Edits to a nanobody against a heavy metal transporter

The target is a heavy metal transporter from Actinomycetota, possibly a single domain of it.

Target sequence: MSEQQWSATGLTCGHCSQSVTKNLSALAGVTSVNIDVKPDEASHITTIADRDLSADEVFGALRASGNYVLVR

Starting nanobody, numbered sequentially rather than by an antibody scheme: QWQLVESGGGLVQAGGSLRLSCTASGFTIRDYFLGWYRQTAGNEREWVALIGLENLTFYADSVKGRFTISRDNAKNTVYLQMNSLKPEDTAVYYCTAMSIYPDYDEPYEYWGQGTPVTVSS

In silico complex, binder last:
Amino acid sequence: MSEQQWSATGLTCGHCSQSVTKNLSALAGVTSVNIDVKPDEASHITTIADRDLSADEVFGALRASGNYVLVR
Amino acid sequence: QWQLVESGGGLVQAGGSLRLSCTASGFTIRDYFLGWYRQTAGNEREWVALIGLENLTFYADSVKGRFTISRDNAKNTVYLQMNSLKPEDTAVYYCTAMSIYPDYDEPYEYWGQGTPVTVSS
Repeated sequence: MSEQQWSATGLTCGHCSQSVTKNLSALAGVTSVNIDVKPDEASHITTIADRDLSADEVFGALRASGNYVLVR
Repeated sequence: QWQLVESGGGLVQAGGSLRLSCTASGFTIRDYFLGWYRQTAGNEREWVALIGLENLTFYADSVKGRFTISRDNAKNTVYLQMNSLKPEDTAVYYCTAMSIYPDYDEPYEYWGQGTPVTVSS
């Protein structure tokens, strides 16, 4: 299992985190998603998958949920 | 000066097809995440199709199986092939180029002016 950390801005509510969780969980091999929502700063996203996820696909899943931006 | 220019929109009968093109100038699309969005009057823009730097694609459920996004980095162009069109696909279609990790010196997003698509029943 691969555990990865992502930081994203723009998440402001619990509804936002539910949509992001749904779309990230739909990526192939993802078994777990946890989001620590920070409305006025970068939120912390933890993914557990049977492979390494690329920033490309994580961004796509986020963008399919809303106007969220990855930060390093 | 940067620019994204859409073309290929128009009037089409339900069940027909259109191919939208979006050509960039002033920057190269190779380093950007690309997408097509659409907007109807009085509503927010909604995503339609997205394509990553390594050609991973995403489609909204309402268009899955009917629309295909592609990119041609050599022509600096992103495409949306729209098949089996329905009246509910009627909208202004916008292309966008988005930075995955925006730096303080880079634009977050570029947007085109839009190309109208009307699907009659």

Every structure and binding outcome here is a prediction, with no measured affinity behind it.

1. Y101S, in the binder's CDR3, gives a predicted loss against the starting design, which remains the parent sequence. The tyrosine lies against target A55, L70, V71 and R72, spanning a helix residue and the end of the chain. Serine keeps no stable contact, and the binder shifts, picking up contacts elsewhere that evidently do not compensate. Because this edit comes alone, it suggests that the patch needs a broad side chain to cover it.

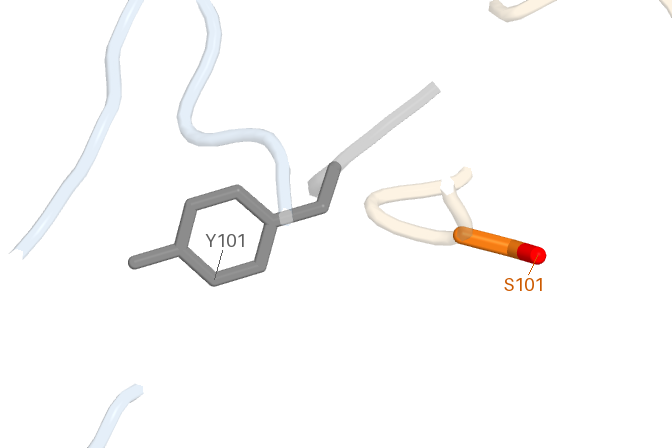
Y101S is shown with the earlier binder laid onto the new pose, the old side chain gray and the new one orange, while target residues, blue in close-ups, are too distant to appear. Throughout, dashed lines are the polar contacts of just the one model drawn; the text goes by what most predictions agree on, which may be fewer bonds.

2. F33V+F58H+I100L+E109R brings a large predicted loss. The variant cannot be placed reliably on the target, so only the old contacts offer clues. Binder F33 covers target D56, F59 and G60, which a valine would struggle to span. Binder E109 forms a salt bridge with target R63, and arginine would turn that attraction into repulsion. Either change could be costly, but neither is tested alone.

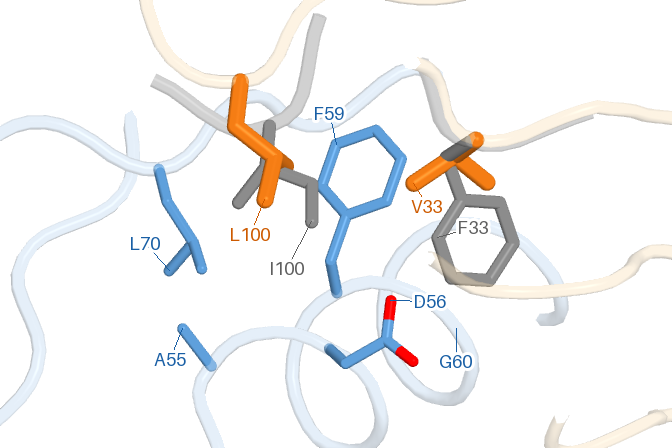
I100L and F33V are laid onto the parent's pose beside target A55, D56, F59, G60 and L70.

3. For F58H+I100F+Y101E, the result is a predicted loss. The binder repositions, and its F100 takes over the patch that Y101 covered, adding a backbone hydrogen bond with target R72. Binder E101 touches only R72, while H58 trades contact with target E57 for a hydrogen bond to the D56 backbone. The shift also breaks the packing of binder F33 with target G60, W47 with A64 and M98 with R63, though other contacts form. Filling the same patch from a neighboring position may disturb the fit elsewhere.

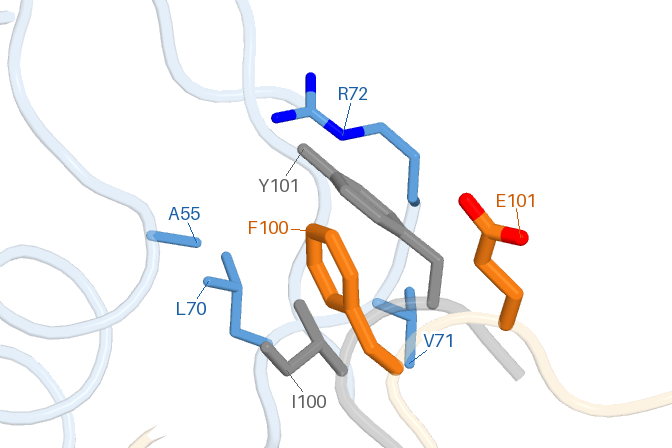
I100F and Y101E appear with target A55, L70, V71 and R72, the earlier binder laid onto the new pose.

4. F58M leaves predicted binding about level and is not carried forward. In CDR2, the phenylalanine rests against target E57 and G60, whereas methionine meets G60 and A61. Binder I100 also loses touch with target D56. A glycine leaves an open spot on a helix surface, and a long, flexible nonpolar side chain seems to cover this one about as well as the ring.

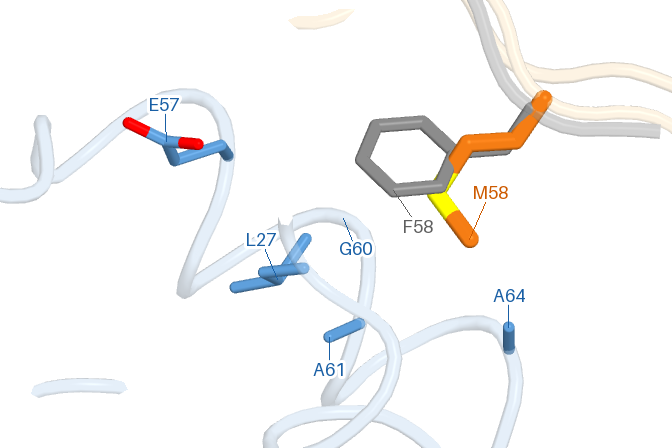
F58M is shown with target L27, E57, G60, A61 and A64.

5. A predicted loss follows from F58Y+I100L+Y108D. Binder Y58 stays against target G60 and hydrogen bonds to the E57 backbone. L100 keeps the isoleucine's contacts with target D56 and F59 and adds A55, while position 108 has no persistent contact before or after. These contacts do not explain the loss, a reminder that an added hydrogen bond is no guarantee of improvement.

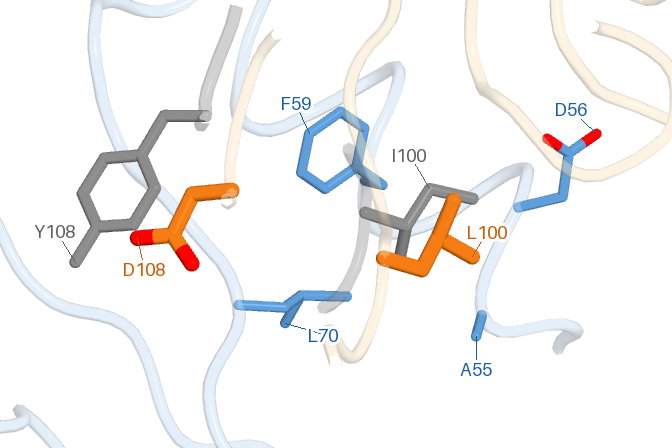
I100L and Y108D are shown with target A55, D56, F59 and L70.

6. S99N+I100R+P102Y yields a predicted gain and becomes the parent sequence. Binder R100 lies along target A55, D56 and F59 and forms a salt bridge with D56, using both the hydrocarbon stem and the charged tip of arginine. Y102 preserves the proline's contact with target V69, and the backbones of both R100 and Y102 now hydrogen bond to the backbone of target L70. Binder N99 only grazes the surface. Proline lacks an amide hydrogen and restricts the chain, so replacing it plausibly allows this pairing, although the gain belongs to the edits as a group.

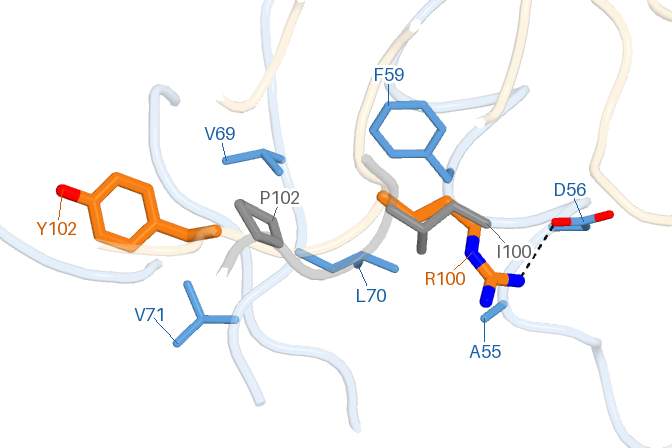
I100R and P102Y appear beside target A55, D56, F59, V69, L70 and V71.

7. With L53N+M98W+N99W comes a large predicted loss. Binder W98 meets target F59 and R63 as methionine did, and W99 remains marginal. However, the backbone hydrogen bonds from binder positions 53 and 54 to target D56 disappear, as does the one from R100 to target L70. Adjacent tryptophans may distort CDR3, or the asparagine may rearrange CDR2. Both loops lose backbone anchoring here, so the blame cannot be divided.

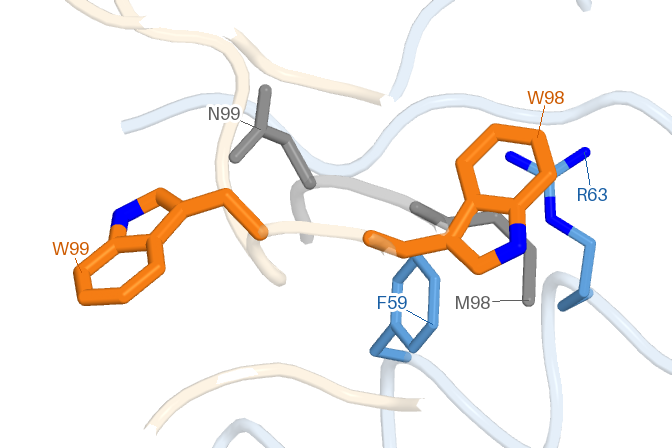
M98W and N99W are shown with target F59 and R63.

8. F33V+E54Y+Y101D produces a large predicted loss, leaving no dependable model of the complex. In the parent sequence, F33 covers the target helix, the E54 backbone bonds to target D56, and Y101 covers target A55 and L70 through R72. Aspartate at 101 puts a short, charged group where a ring was, which is probably harmful given variant 1. F33V again accompanies a collapse, but again alongside other edits.

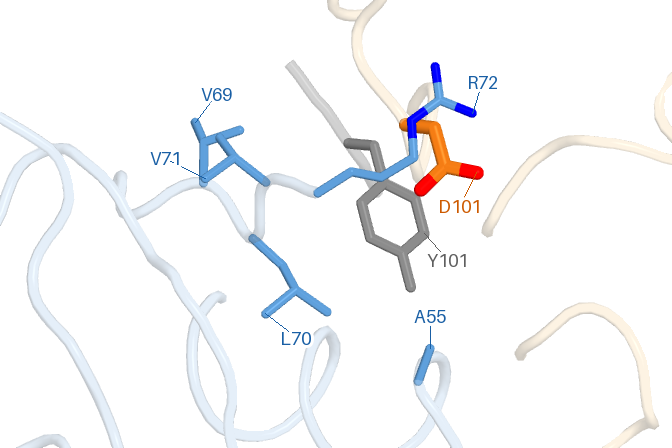
Y101D is shown with target A55, V69, L70, V71 and R72.

9. N99K makes no appreciable difference to predicted binding, and the parent sequence keeps N99. Asparagine and lysine both just brush target F59 and V69. A side chain so little involved in the interface can apparently change length and charge without much consequence.

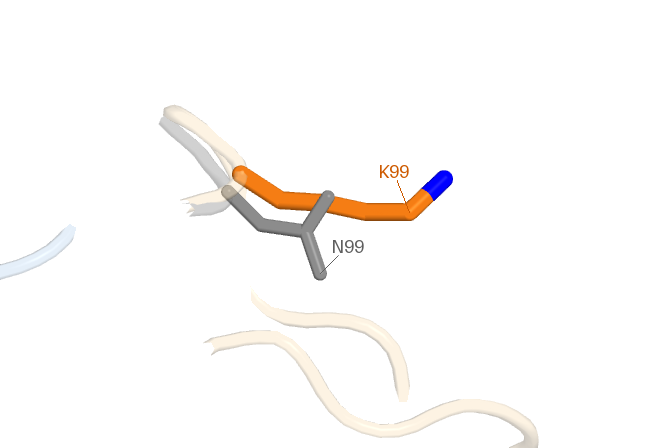
N99K is shown with no target residue near enough to be drawn.

10. L50F+L53R+L56T+R100L gives a predicted gain, and these edits pass into the parent sequence. Binder F50 extends the leucine's contact with target R63 to A64. L100 gives up the salt bridge to target D56 but retains its packing and its backbone bond to L70. Meanwhile binder R53 supplies a salt bridge to D56 from CDR2 and keeps its own backbone bond there. T56 eases away from target E57, binder F58 reaches target L27, and the E54 bond to D56 and the Y101 contact with A55 lapse. Wider nonpolar coverage with D56 still paired is a reasonable explanation, though no edit can take sole credit.

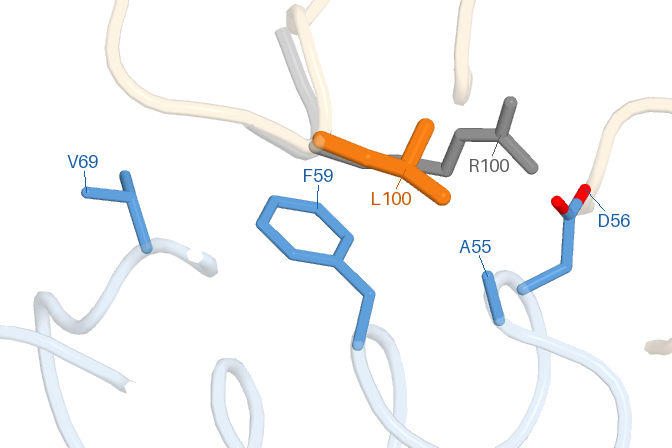
R100L appears beside target A55, D56, F59 and V69.

11. F50Y+T56L+L100G+Y101G results in a large predicted loss. No trustworthy bound arrangement emerges. The glycines remove the binder side chains that covered target A55, D56, F59 and L70 through R72, and they should also make CDR3 more flexible and costlier to order. That is a likely cause, with the effects of the CDR2 edits hidden behind it.

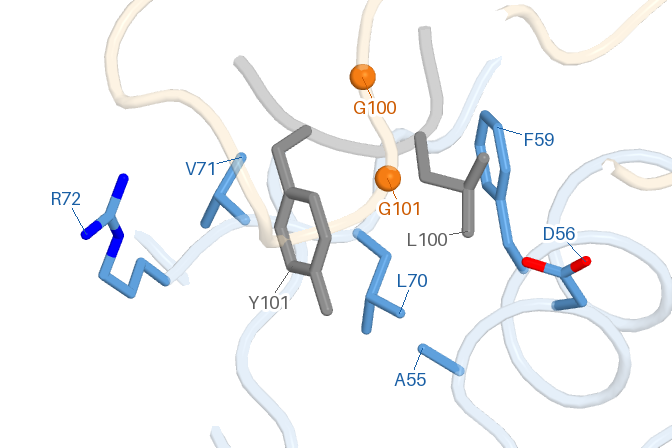
Y101G and L100G are shown with target A55, D56, F59, L70, V71 and R72.

12. L100R is predicted to be roughly neutral, so L100 stays. Arginine regains its salt bridge to target D56, but binder R53 loses its own. Binder E54 recovers its backbone bond to D56 while bringing a like charge close, Y101 regains target A55, and F58 leaves target L27. The arginines seem to be alternative partners for the same aspartate, so offering both adds little.

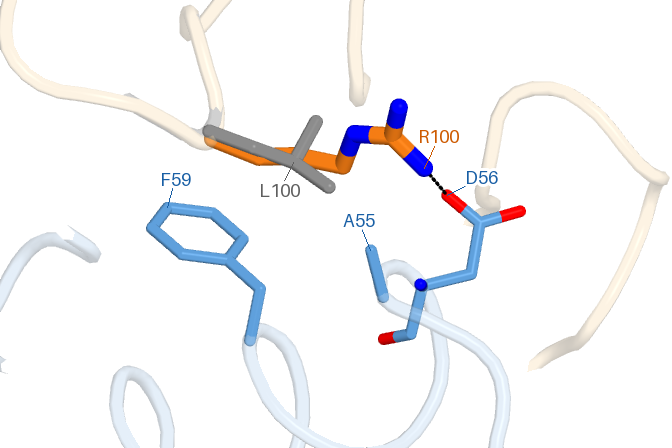
L100R is shown beside target A55, D56 and F59.

13. E54N+N99A+Y101M leads to a predicted loss. Binder M101 keeps target L70 and reaches W6, but abandons V71 and R72. The backbone bond from binder L100 to target L70 goes too, along with the contacts of F58 with target L27 and M98 with target R63. N54 settles against target D56, and A99 stays peripheral. The result fits a preference for an aromatic ring at 101 without isolating it.

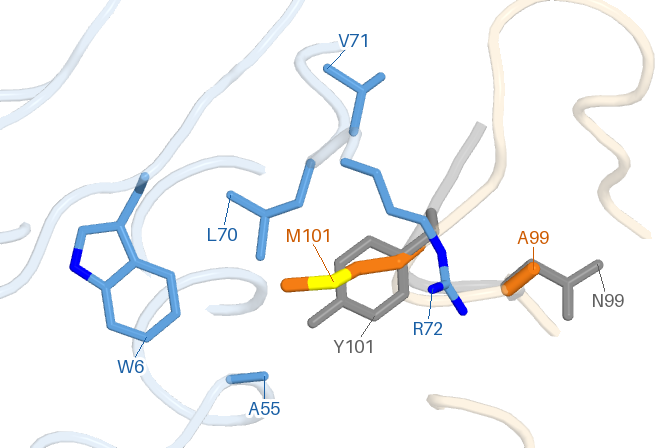
Y101M and N99A appear with target W6, A55, L70, V71 and R72.

14. For G52S+R53L+T56V+L100R, the predicted loss is large. Binder S52 gains a hydrogen bond to target D56, but position 53 loses both its salt bridge and its backbone bond to that residue. R100 pairs with D56 while approaching the like charge of target R72, V56 makes no lasting contact, and F58 loses target L27. L53 and R100 coexist in variant 6, so suspicion falls more on the other edits. One possibility is that a side chain at 52 crowds the close approach of CDR2 to D56.

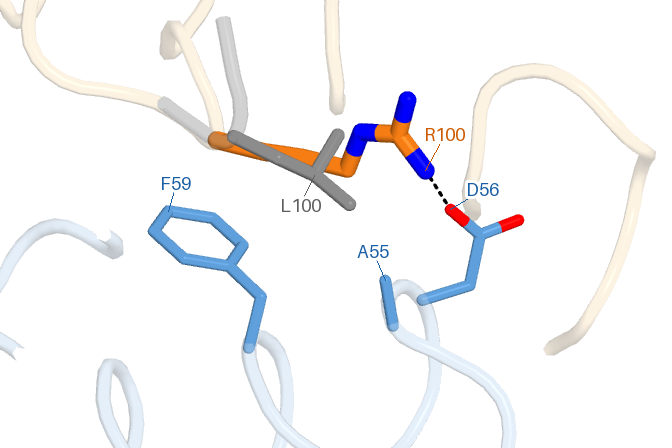
L100R is drawn with target A55, D56 and F59.

15. F58L on its own causes a predicted loss. The binder's phenylalanine spans target L27, E57 and G60, whereas leucine reaches only G60. New contacts from binder F50 to target G60 and Y108 to target V69 do not make up the difference. Since methionine is tolerated in variant 4, albeit in an earlier parent sequence, this position appears to need reach as well as hydrophobicity.

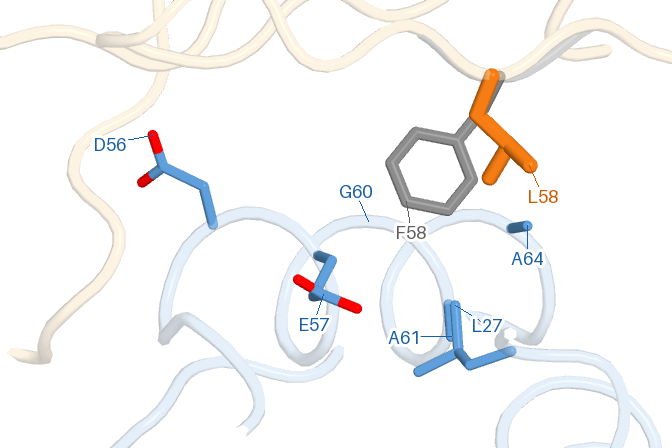
F58L is shown with target L27, D56, E57, G60, A61 and A64.

16. A large predicted loss accompanies F58Y+L100D+E109M, and the binder's placement becomes too uncertain to read. In the parent's arrangement, D100 would put a negative charge beside target D56 and the nonpolar F59, while M109 would remove the salt bridge to target R63. Both are chemically unfavorable. F58Y again occurs with other edits, so its own effect remains unknown.

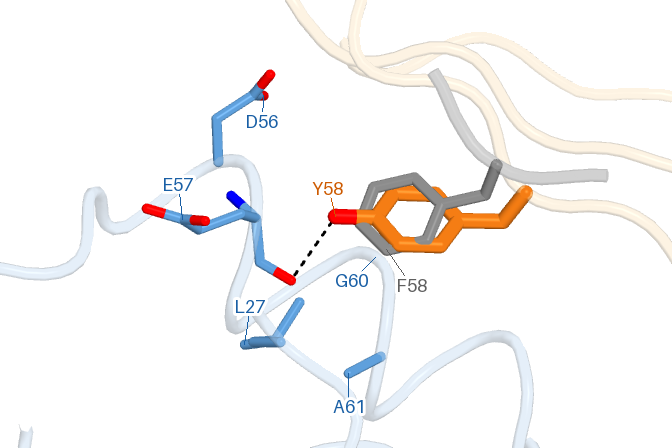
F58Y appears with target L27, D56, E57, G60 and A61.

17. Y101W leaves predicted binding essentially unchanged, and the parent sequence retains tyrosine. Tryptophan covers the same target L70, V71 and R72 and adds A55, while binder Y108 picks up target V69. Set beside the serine result, this suggests that a broad aromatic face matters more than the tyrosine hydroxyl, and that a larger ring offers no further benefit.

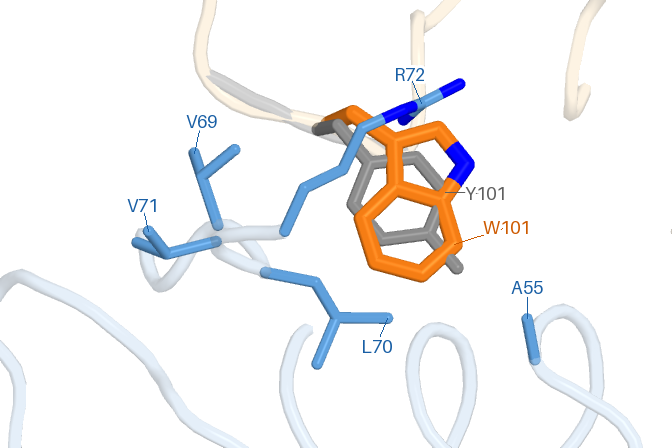
Y101W is shown with target A55, V69, L70, V71 and R72.

18. E109D delivers a predicted gain and is carried forward. Aspartate, shorter by a methylene group, maintains the salt bridge to target R63, while binder Y37 loses its hydrogen bond to that arginine. The contacts alone do not account for the gain. The shorter side chain may hold the charge pair with less flexibility to give up, but that is conjecture.

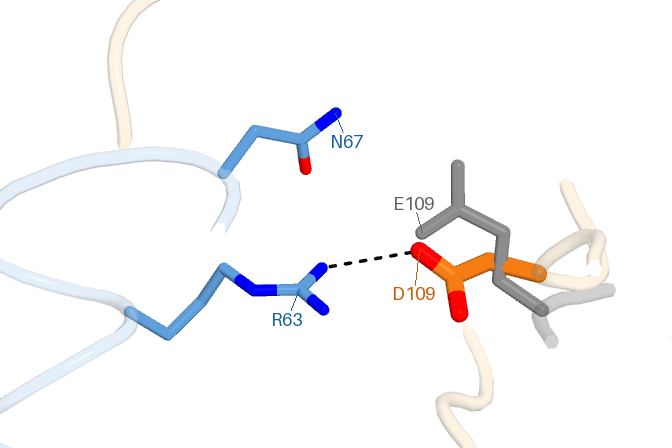
E109D is shown beside target R63 and N67.

The best design overall is variant 18, a large predicted gain over the start with a confidently modelled interface. It inherits edits from variants 6 and 10, and differs from the starting nanobody by L50F+L53R+L56T+S99N+I100L+P102Y+E109D.

Final sequence: QWQLVESGGGLVQAGGSLRLSCTASGFTIRDYFLGWYRQTAGNEREWVAFIGRENTTFYADSVKGRFTISRDNAKNTVYLQMNSLKPEDTAVYYCTAMNLYYDYDEPYDYWGQGTPVTVSS

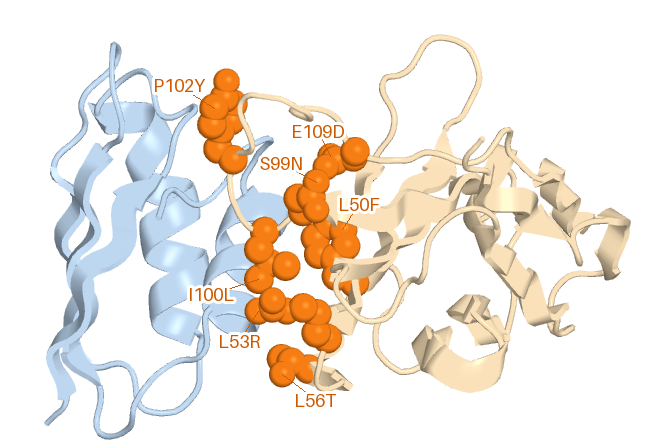
The whole final complex shows the target in pale blue and the binder in pale orange, with side chains that differ from the start as orange spheres.

The predictions favor a binder that covers the target's helical surface from A55 to A64 with sizeable, mostly nonpolar side chains. Binder F33, W47, F50, F58, M98 and L100 provide that cover, with phenylalanine or methionine offering suitable reach at 58. Along target L70 through R72, they favor tyrosine or tryptophan at binder position 101, flanked by backbone hydrogen bonds from positions 100 and 102 to target L70.

They also favor complementary charges for target D56 and R63. An arginine at binder position 53 or 100 serves D56, with no evident benefit from having both. An acidic residue at 109 serves R63, with aspartate preferred to glutamate. Binder position 99 lies at the margin and accepts asparagine or lysine.

The clearest things to avoid, each a predicted loss as a single edit, are serine at binder position 101 and leucine at 58. Combined edits argue less directly against other nonaromatic residues at 101, shrinking F33, enlarging G52, placing tryptophans at 98 and 99, using glycine or aspartate at 100, and removing or reversing the charge at 109.